# Fitting a nanobody to a helical face of a hemerythrin domain

A helical surface poses a particular chemical problem. Its backbone hydrogen bonds are largely satisfied internally, so a binder must work with side chains, covering the greasy ones without stranding their charged neighbours away from water. Our surface belonged to a hemerythrin domain-containing protein from Mesorhizobium, and our binder was a nanobody with three binding loops, CDR1 to CDR3. Every structure and outcome here was a model's prediction, not an experimental result.

The target sequence: MVACVCKAGEQTPCVQLSLVYAEKAYLCDQLESIADSLPYRVCRLDCIRIASRLLPLLRESHRYEEEVLFPIFERQSDVHPMRRATVLRLKSEHMYDEGAAEQICEHLLWIGHGGEIDNPEALGFMLRAFFDTVRRHIAFEREFVLPAAITEPQQDAKSSG

The starting nanobody: QLQLVESGGGLVQAGGSMRLSCAASGTIDYKLMGWHRQAPGKQRELVARIFGDVAVYDDSVKGRFTISRDNTKNTVYLQMNSLKVEDTAVYYCAAAPGGAVLFSGEDDYYWGQGTQVTVSS

Computed backbone of the complex, before any changes:
């Protein structure tokens, strides 16, 4: 992983996203633990804790990625024309993942407040599909999007304006 | 309520080394932990942060300082090498509430009382 530079009192996209990817990976590990604990060993407090964090983290990080990271990645689209299509796909994945996270959080809150798990097999498939998808999404960003945004020459618009 | 207690500060000559410790009253497994410092007359500034195995550093300390943690002891460390006079400050341990890394304001963090580090020339 490329080393990040942090000024006092400021946080760069590299710093912020490295921490975001770590927290998303942690939440995926916790969702996997929940899926592995179904149906009889589920920790209801864990369900509440994860439900309180998952959707806010996704929404806030996706907004940051779309407003900060993706524009940096796209600024050389004339040289890398497929980057615009890549960003459109990543934004679509953000919308899908947020929708899935809404459903997951509803199930986890239900369980966390004492609800019965009516269909543990269906819930397990939903959890595994979700955390596998998120893991692949963040791996792609970490391996290809963030490094390109960090290591490529800064050809921002300041030279034209 | 998470409580943080720093230790290990003191007086050290320039070029020397020092290790700070931060003991937490509860688990740090899923928390963003960090070190900040405040020199006389200046604003508090970030030194390093850690979540899981990922550590990030202010440019002024990169290569000289290492943040680490021991989750079994609920303790975060700051190893400071090649110390300079400008590293003189009160060093504070910090933890983000609820584990969110990106979007908690630093005023909402849990903070320790601080430990003085003085680097003499």
């Amino acid at each position: 992983m490329v080393a990040c530079v942090c000024k006092a009192g400021e946080q760069t996209p590299c710093v912020q996203l490295s921490l975001v990817y770590a927290e998303k990976a942690y939440l995926c590990d916790q969702l996997e633990s929940i899926a592995d604990s179904l149906p009889y060993r589920v920790c209801r407090l864990d369900c509440i804790r994860i439900a309180s964090r998952l959707l806010p983290l996704l929404r806030e990080s996706h907004r940051y990625e779309e407003e900060v990271l993706f524009p940096i990645f796209e600024r050389q689209s004339d040289v890398h024309p497929m980057r615009r299509a890549t960003v459109l796909r990543l934004k679509s994945e953000h919308m899908y993942d947020e929708g899935a996270a809404e459903q997951i959080c509803e199930h986890l809150l239900w369980i966390g407040h004492g609800g019965e798990i009516d269909n543990p097999e269906a819930l397990g498939f939903m959890l595994r599909a979700f955390f596998d998808t998120v893991r692949r999404h963040i791996a792609f960003e970490r391996e290809f999007v963030l490094p390109a945004a960090i290591t490529e020459p800064q050809q921002d618009a300041k030279s034209s304006g | 309520q998470l409580q943080l207690v720093e230790s290990g500060g003191g007086l050290v000559q320039a070029g020397g080394s020092m290790r700070l410790s931060c003991a937490a009253s509860g688990t740090i497994d899923y928390k963003l932990m960090g070190w900040h410092r405040q020199a006389p007359g200046k604003q508090r500034e970030l030194v390093a942060r850690i979540f899981g195995d990922v550590a990030v550093y202010d440019d002024s300390v990169k290569g000289r300082f290492t943040i680490s943690r021991d989750n079994t002891k609920n303790t975060v460390y700051l190893q400071m090498n090649s110390l300079k006079v400008e590293d003189t400050a009160v060093y504070y341990c910090a933890a983000a509430p609820g584990g969110a890394v990106l979007f908690s304001g630093e005023d909402d963090y849990y903070w320790g009382q601080g430990t003085q580090v003085t680097v003499s020339s």

Residues were numbered sequentially along each chain, not by an antibody scheme. Each mutant was compared with its parent, the best design up to that point.

## 1. Valine 56 to tyrosine

Following the swap of valine 56 to tyrosine in CDR2, the nanobody was predicted to bind more weakly. Tyrosine added a bulky ring, but neither design could be placed reliably on the target, so contacts offered no explanation. Valine stayed.

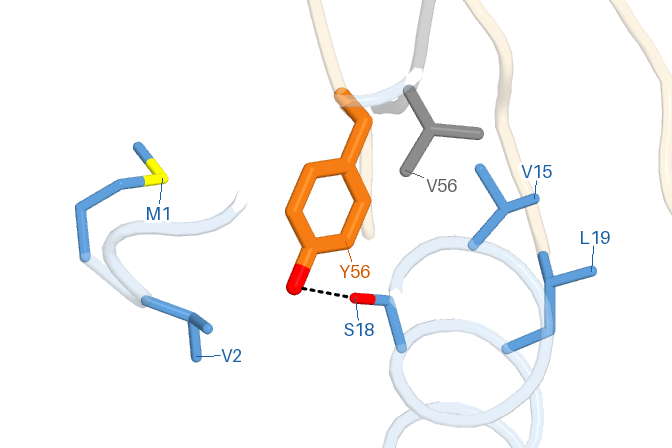
Valine 56 to tyrosine, with the old side chain gray, the new one orange, and target residues, including Val15, Ser18 and Leu19, blue. Here and below, any dashes link polar atoms that lie close in one sampled model; some don't hold up in repeat predictions, and the text doesn't count them.

## 2. Glycine 98 to arginine

For glycine 98 to arginine in CDR3, the computed verdict was an impaired binder. A long, charged side chain may have hindered the loop, though no trustworthy pose supported that guess. The swap was dropped.

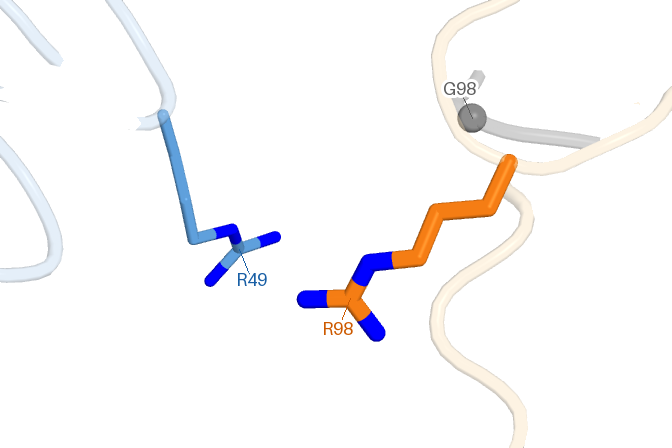
Glycine 98 to arginine, shown with the target's Arg49.

## 3. Leucine 102 to glutamate

Leucine 102 to glutamate, also in CDR3, was flagged for a predicted loss of affinity. A greasy side chain became an acid, but with the binding geometry unresolved, the cause remained unclear. The parent stood.

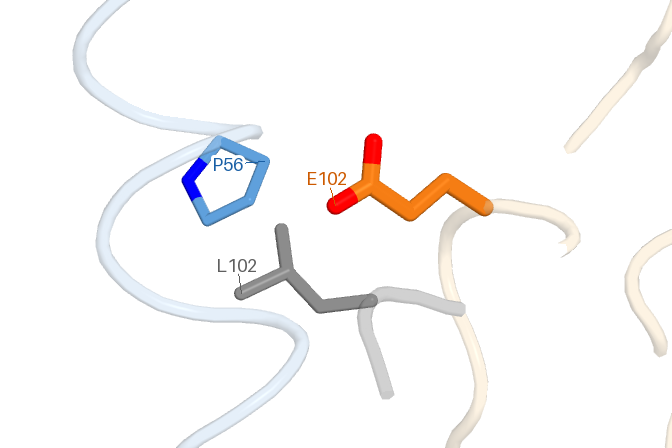
Leucine 102 to glutamate with the target's Pro56, the parent overlaid on the mutant's pose.

## 4. Phenylalanine 51 to threonine

The phenylalanine 51 to threonine mutant engaged the target less strongly than the parent in the model, and was discarded. CDR2 lost an aromatic ring and perhaps useful packing surface, although neither design docked convincingly.

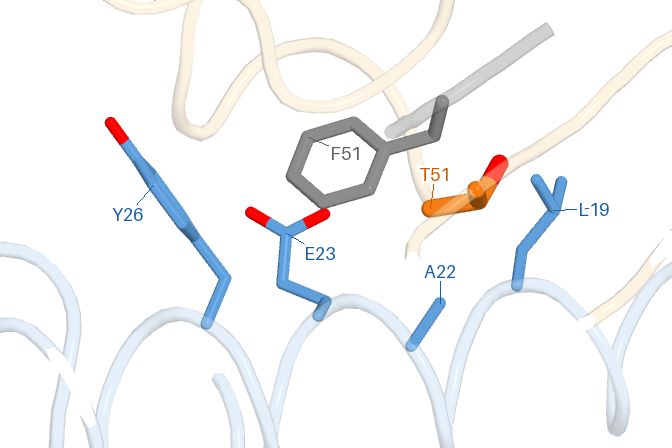
Phenylalanine 51 to threonine, with the target's Leu19, Ala22, Glu23 and Tyr26.

## 5. Phenylalanine 51 to glycine, valine 101 to tryptophan

The prediction placed phenylalanine 51 to glycine, paired with valine 101 to tryptophan, below the parent. CDR2 lost a ring while CDR3 gained a larger one. The pose stayed uncertain and the two effects could not be separated. Neither swap was kept.

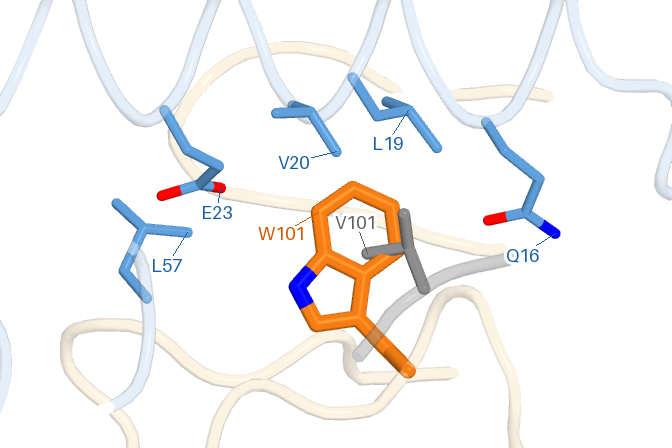
Valine 101 to tryptophan with the target's Leu19, Val20 and Glu23, the parent overlaid on the mutant's pose.

## 6. Phenylalanine 51 to glutamine, phenylalanine 103 to asparagine

With phenylalanine 51 to glutamine and phenylalanine 103 to asparagine, the mutant was expected to bind less tightly than the parent. Polar amides replaced rings in CDR2 and CDR3, plausibly costing hydrophobic contact, though again no dependable pose emerged. The starting design remained the parent.

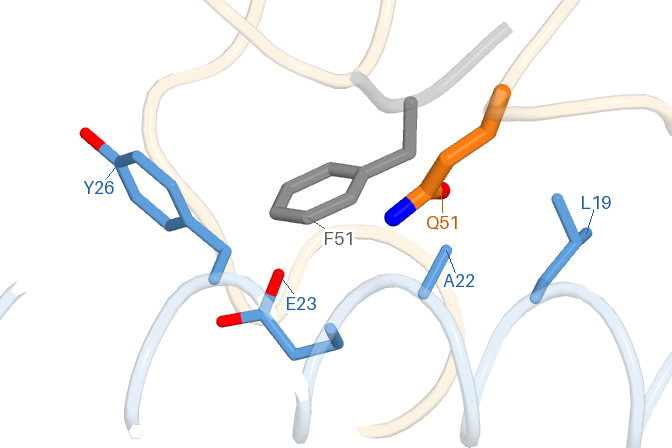
Phenylalanine 51 to glutamine, with the target's Leu19, Ala22, Glu23 and Tyr26.

## 7. Leucine 102 to serine

After the swap of leucine 102 to serine, the nanobody was predicted to bind more strongly. Unlike its parent, it settled into a credible pose, with Ser102 making a backbone hydrogen bond to the target's Gln16. A small, neutral residue may have let this version of CDR3 seat itself where leucine and glutamate had not. This mutant became the parent.

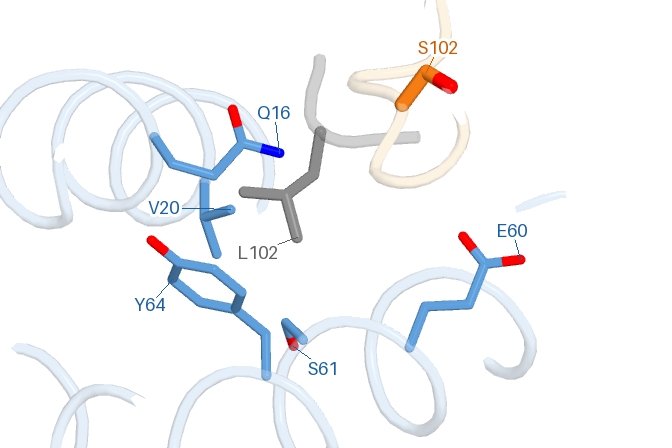
Leucine 102 to serine, with the target's Gln16, Val20 and Tyr64.

## 8. Leucine 32 to tyrosine, phenylalanine 103 to serine

For leucine 32 to tyrosine together with phenylalanine 103 to serine, the modelled verdict was a severely impaired binder. In the parent, Leu32 of CDR1 rested against the target's Leu19, while Phe103 of CDR3 lay across the target's Gln16, Val20, Glu60, Ser61 and Tyr64. The mutant no longer had a reliable pose. Crowding at 32 or loss of the ring at 103 could have been responsible, and both swaps were dropped.

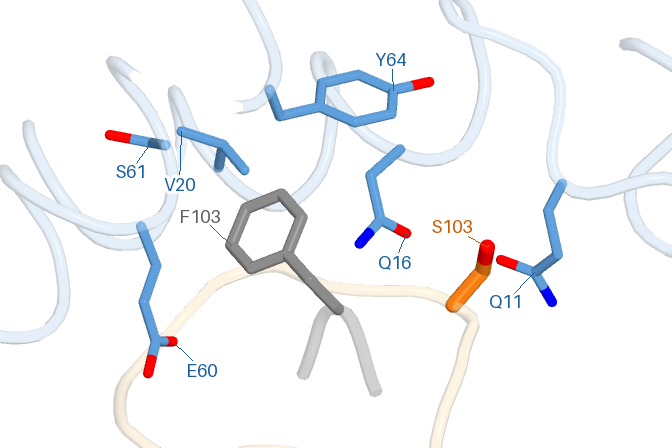
Phenylalanine 103 to serine with the target's Val20, Glu60 and Tyr64, the mutant overlaid on the parent's pose.

## 9. Tyrosine 30 to aspartate, glycine 99 to valine

Tyrosine 30 to aspartate with glycine 99 to valine was flagged for a large predicted gain in affinity. In CDR1, Asp30 preserved tyrosine's packing against the target's Tyr26 and added a salt bridge and a backbone hydrogen bond to its Arg53. In CDR3, Gly99 had only grazed the target's Glu23. Val99 nestled against the target's Leu19, Val20 and Glu23, with a backbone hydrogen bond to that glutamate.

The pose shifted as well. The binder's Pro97 gained a backbone hydrogen bond to target Arg53, its Ala100 met target Pro56, and its Ser102 gained a hydrogen bond to target Gln16. Its Val101 lost a backbone bond to target Glu23.

Pairing opposite charges and covering exposed hydrocarbon both made chemical sense, but neither swap could take the credit alone. Both were carried forward.

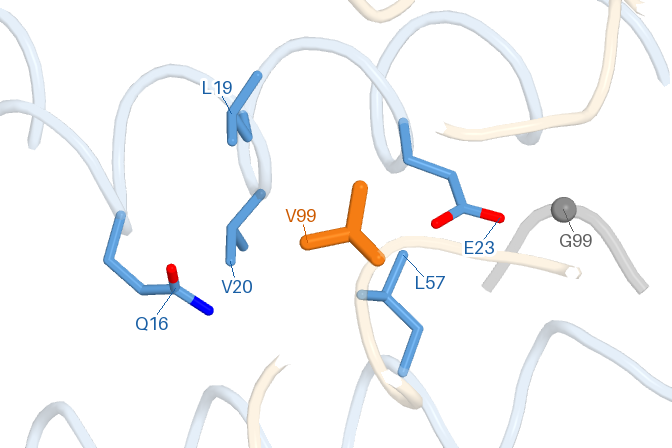
Glycine 99 to valine with the target's Leu19, Val20 and Glu23, the parent overlaid on the mutant's pose.

## 10. Glycine 98 to glutamate

As modelled, the glycine 98 to glutamate mutant engaged the target far less strongly than the parent. Gly98 had lightly brushed the target's Glu23 and Arg53. Glu98 made a backbone hydrogen bond to Arg53, but the pose moved. Although the binder's Val101 and Ser102 picked up contacts, its Val56 and Val99 both came off target Leu19, and its Pro97 lost the bond to Arg53. As with arginine, the side chain was perhaps too long for this spot. The parent was retained.

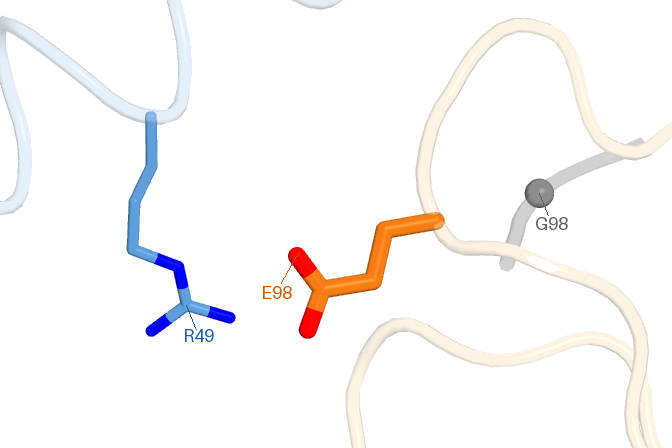
Glycine 98 to glutamate with the target's Arg49, the parent overlaid on the mutant's pose.

## 11. Arginine 49 to isoleucine, alanine 100 to glycine

The calculation put arginine 49 to isoleucine plus alanine 100 to glycine far below the parent. The binder's Arg49, in CDR2, had leaned on the target's Leu19, and its Ala100, in CDR3, on the target's Pro56 and Leu57. The mutant could not be docked with confidence. Either swap might have removed important packing, and glycine might also have loosened the loop. Neither was kept.

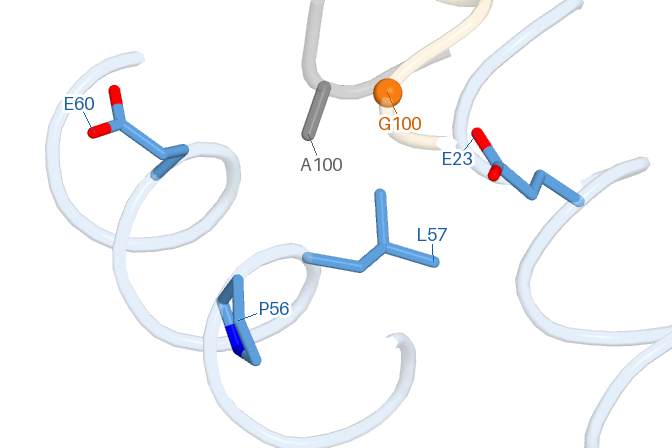
Alanine 100 to glycine, with the target's Glu23, Pro56, Leu57 and Glu60.

## 12. Glycine 98 to serine

The glycine 98 to serine mutant was expected to bind more tightly than the parent. Serine turned a glancing contact with the target's Glu23 into a hydrogen bond, although the binder's Pro97 lost its backbone bond to target Arg53. Serine was apparently small enough to fit, unlike arginine or glutamate, while still offering the carboxylate a partner. This mutant became the parent.

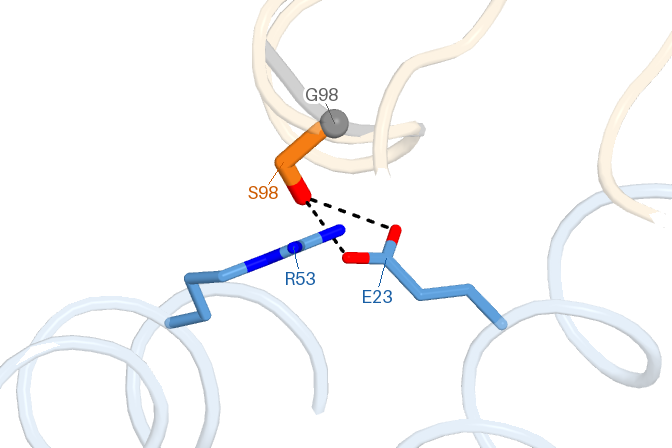
Glycine 98 to serine, with the target's Glu23 and Arg53.

## 13. Aspartate 29 to isoleucine

Following aspartate 29 to isoleucine in CDR1, predicted binding was about as strong as before. Aspartate had made no lasting contact, and isoleucine only skimmed the target's Tyr26, suggesting a position at the rim of the interface. The parent stayed.

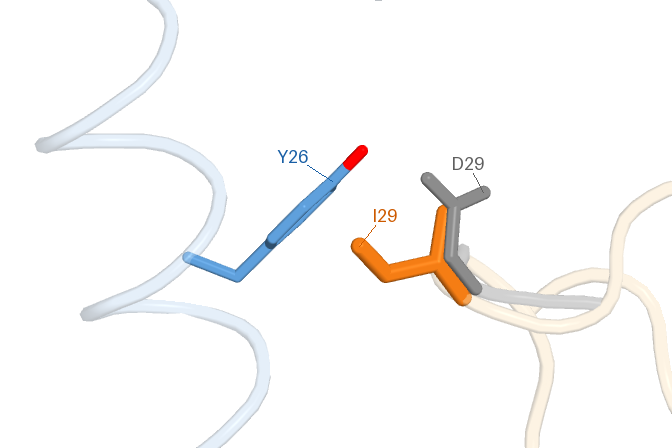
Aspartate 29 to isoleucine, with the target's Tyr26.

## 14. Serine 102 to threonine

For serine 102 to threonine, the computed verdict was a roughly equivalent binder. Both hydroxyl-bearing residues hydrogen-bonded to the target's Gln16, and the extra methyl group seemed to matter little. Serine stayed.

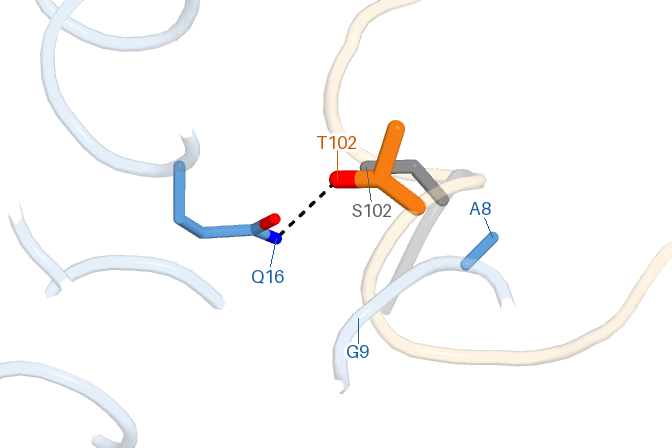
Serine 102 to threonine, with the target's Ala8, Gly9 and Gln16.

## 15. Aspartate 29 to isoleucine, serine 102 to leucine

Aspartate 29 to isoleucine combined with serine 102 to leucine was flagged for a predicted affinity gain. Ile29 again skimmed the target's Tyr26. Leu102 gave up serine's hydrogen bond and just reached the target's Gln16 and Leu19, while the binder's Pro97 regained its backbone bond to target Arg53.

Ile29 alone had changed little, which pointed to leucine or to the combination. Yet serine had beaten leucine in the starting design, so the preference at 102 probably depended on the surrounding loops. These light contacts did not fully explain the gain. Both swaps were carried forward.

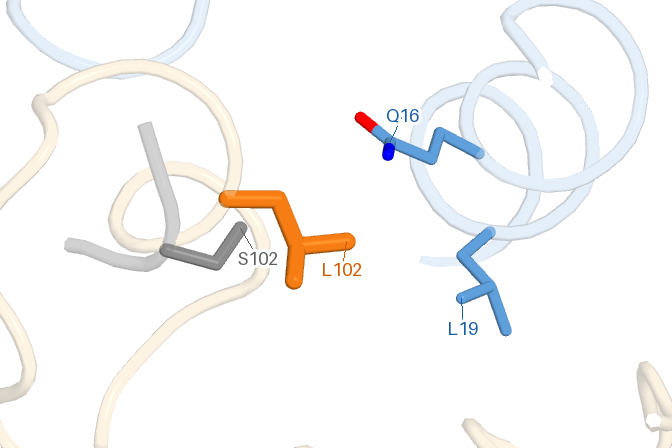
Serine 102 to leucine, with the target's Gln16 and Leu19.

## 16. Aspartate 30 to lysine

In the prediction, the aspartate 30 to lysine mutant engaged the target less strongly than the parent. Lysine kept the packing against target Tyr26 and the backbone bond to target Arg53, but lost the salt bridge and brought positive charge near the target's own Arg49. Charge was therefore the likely cause, and aspartate stayed.

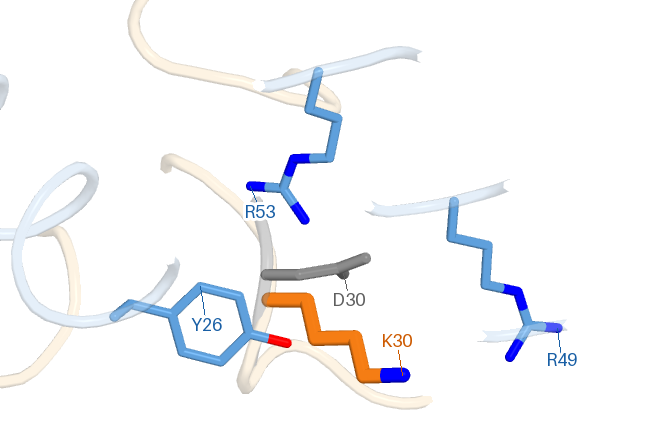
Aspartate 30 to lysine, with the target's Tyr26, Arg49 and Arg53.

## What this target asked of a binder

The best design was mutant 15, which ranked far above the start and had a confidently predicted interface. It differed from the start at Ile29, Asp30, Ser98 and Val99, with position 102 back at leucine.

Its sequence: QLQLVESGGGLVQAGGSMRLSCAASGTIIDKLMGWHRQAPGKQRELVARIFGDVAVYDDSVKGRFTISRDNTKNTVYLQMNSLKVEDTAVYYCAAAPSVAVLFSGEDDYYWGQGTQVTVSS

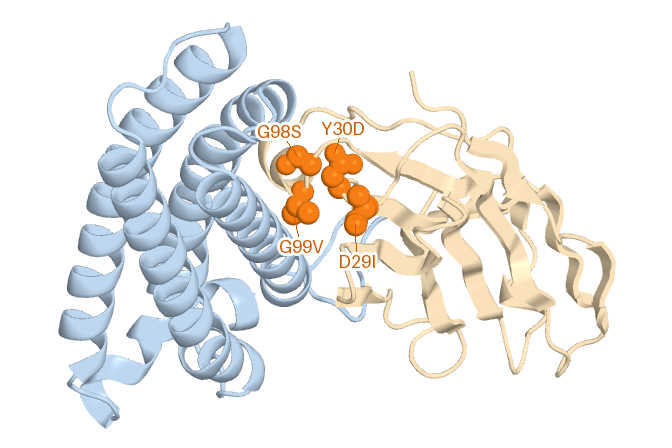
The whole final complex, with the target pale blue, the binder pale orange, and side chains that differ from the start as orange spheres.

The predictions favored hydrophobic cover around the target's Leu19, supplied by the binder's Leu32, Val56 and Val99, with packing from its Arg49. Around that centre, binder Phe51 lay against target Ala22, Glu23 and Tyr26, and binder Val54 against target Ser18 and Ala22. Binder Ala100 met target Leu57, and binder Phe103 covered target Val20 and Tyr64.

They also favored partners for the target's charges: an acid at binder position 30 for Arg53, and a small hydrogen-bond donor at 98 for Glu23. Position 29 was tolerant, and the best neutral residue at 102 varied with context.

They disfavored positive charge at 30, long charged side chains at 98, glutamate at 102, tyrosine at 56 and loss of the ring at 51. On the weaker evidence of paired swaps, they also favored leaving the binder's Leu32, Arg49, Ala100 and Phe103 alone.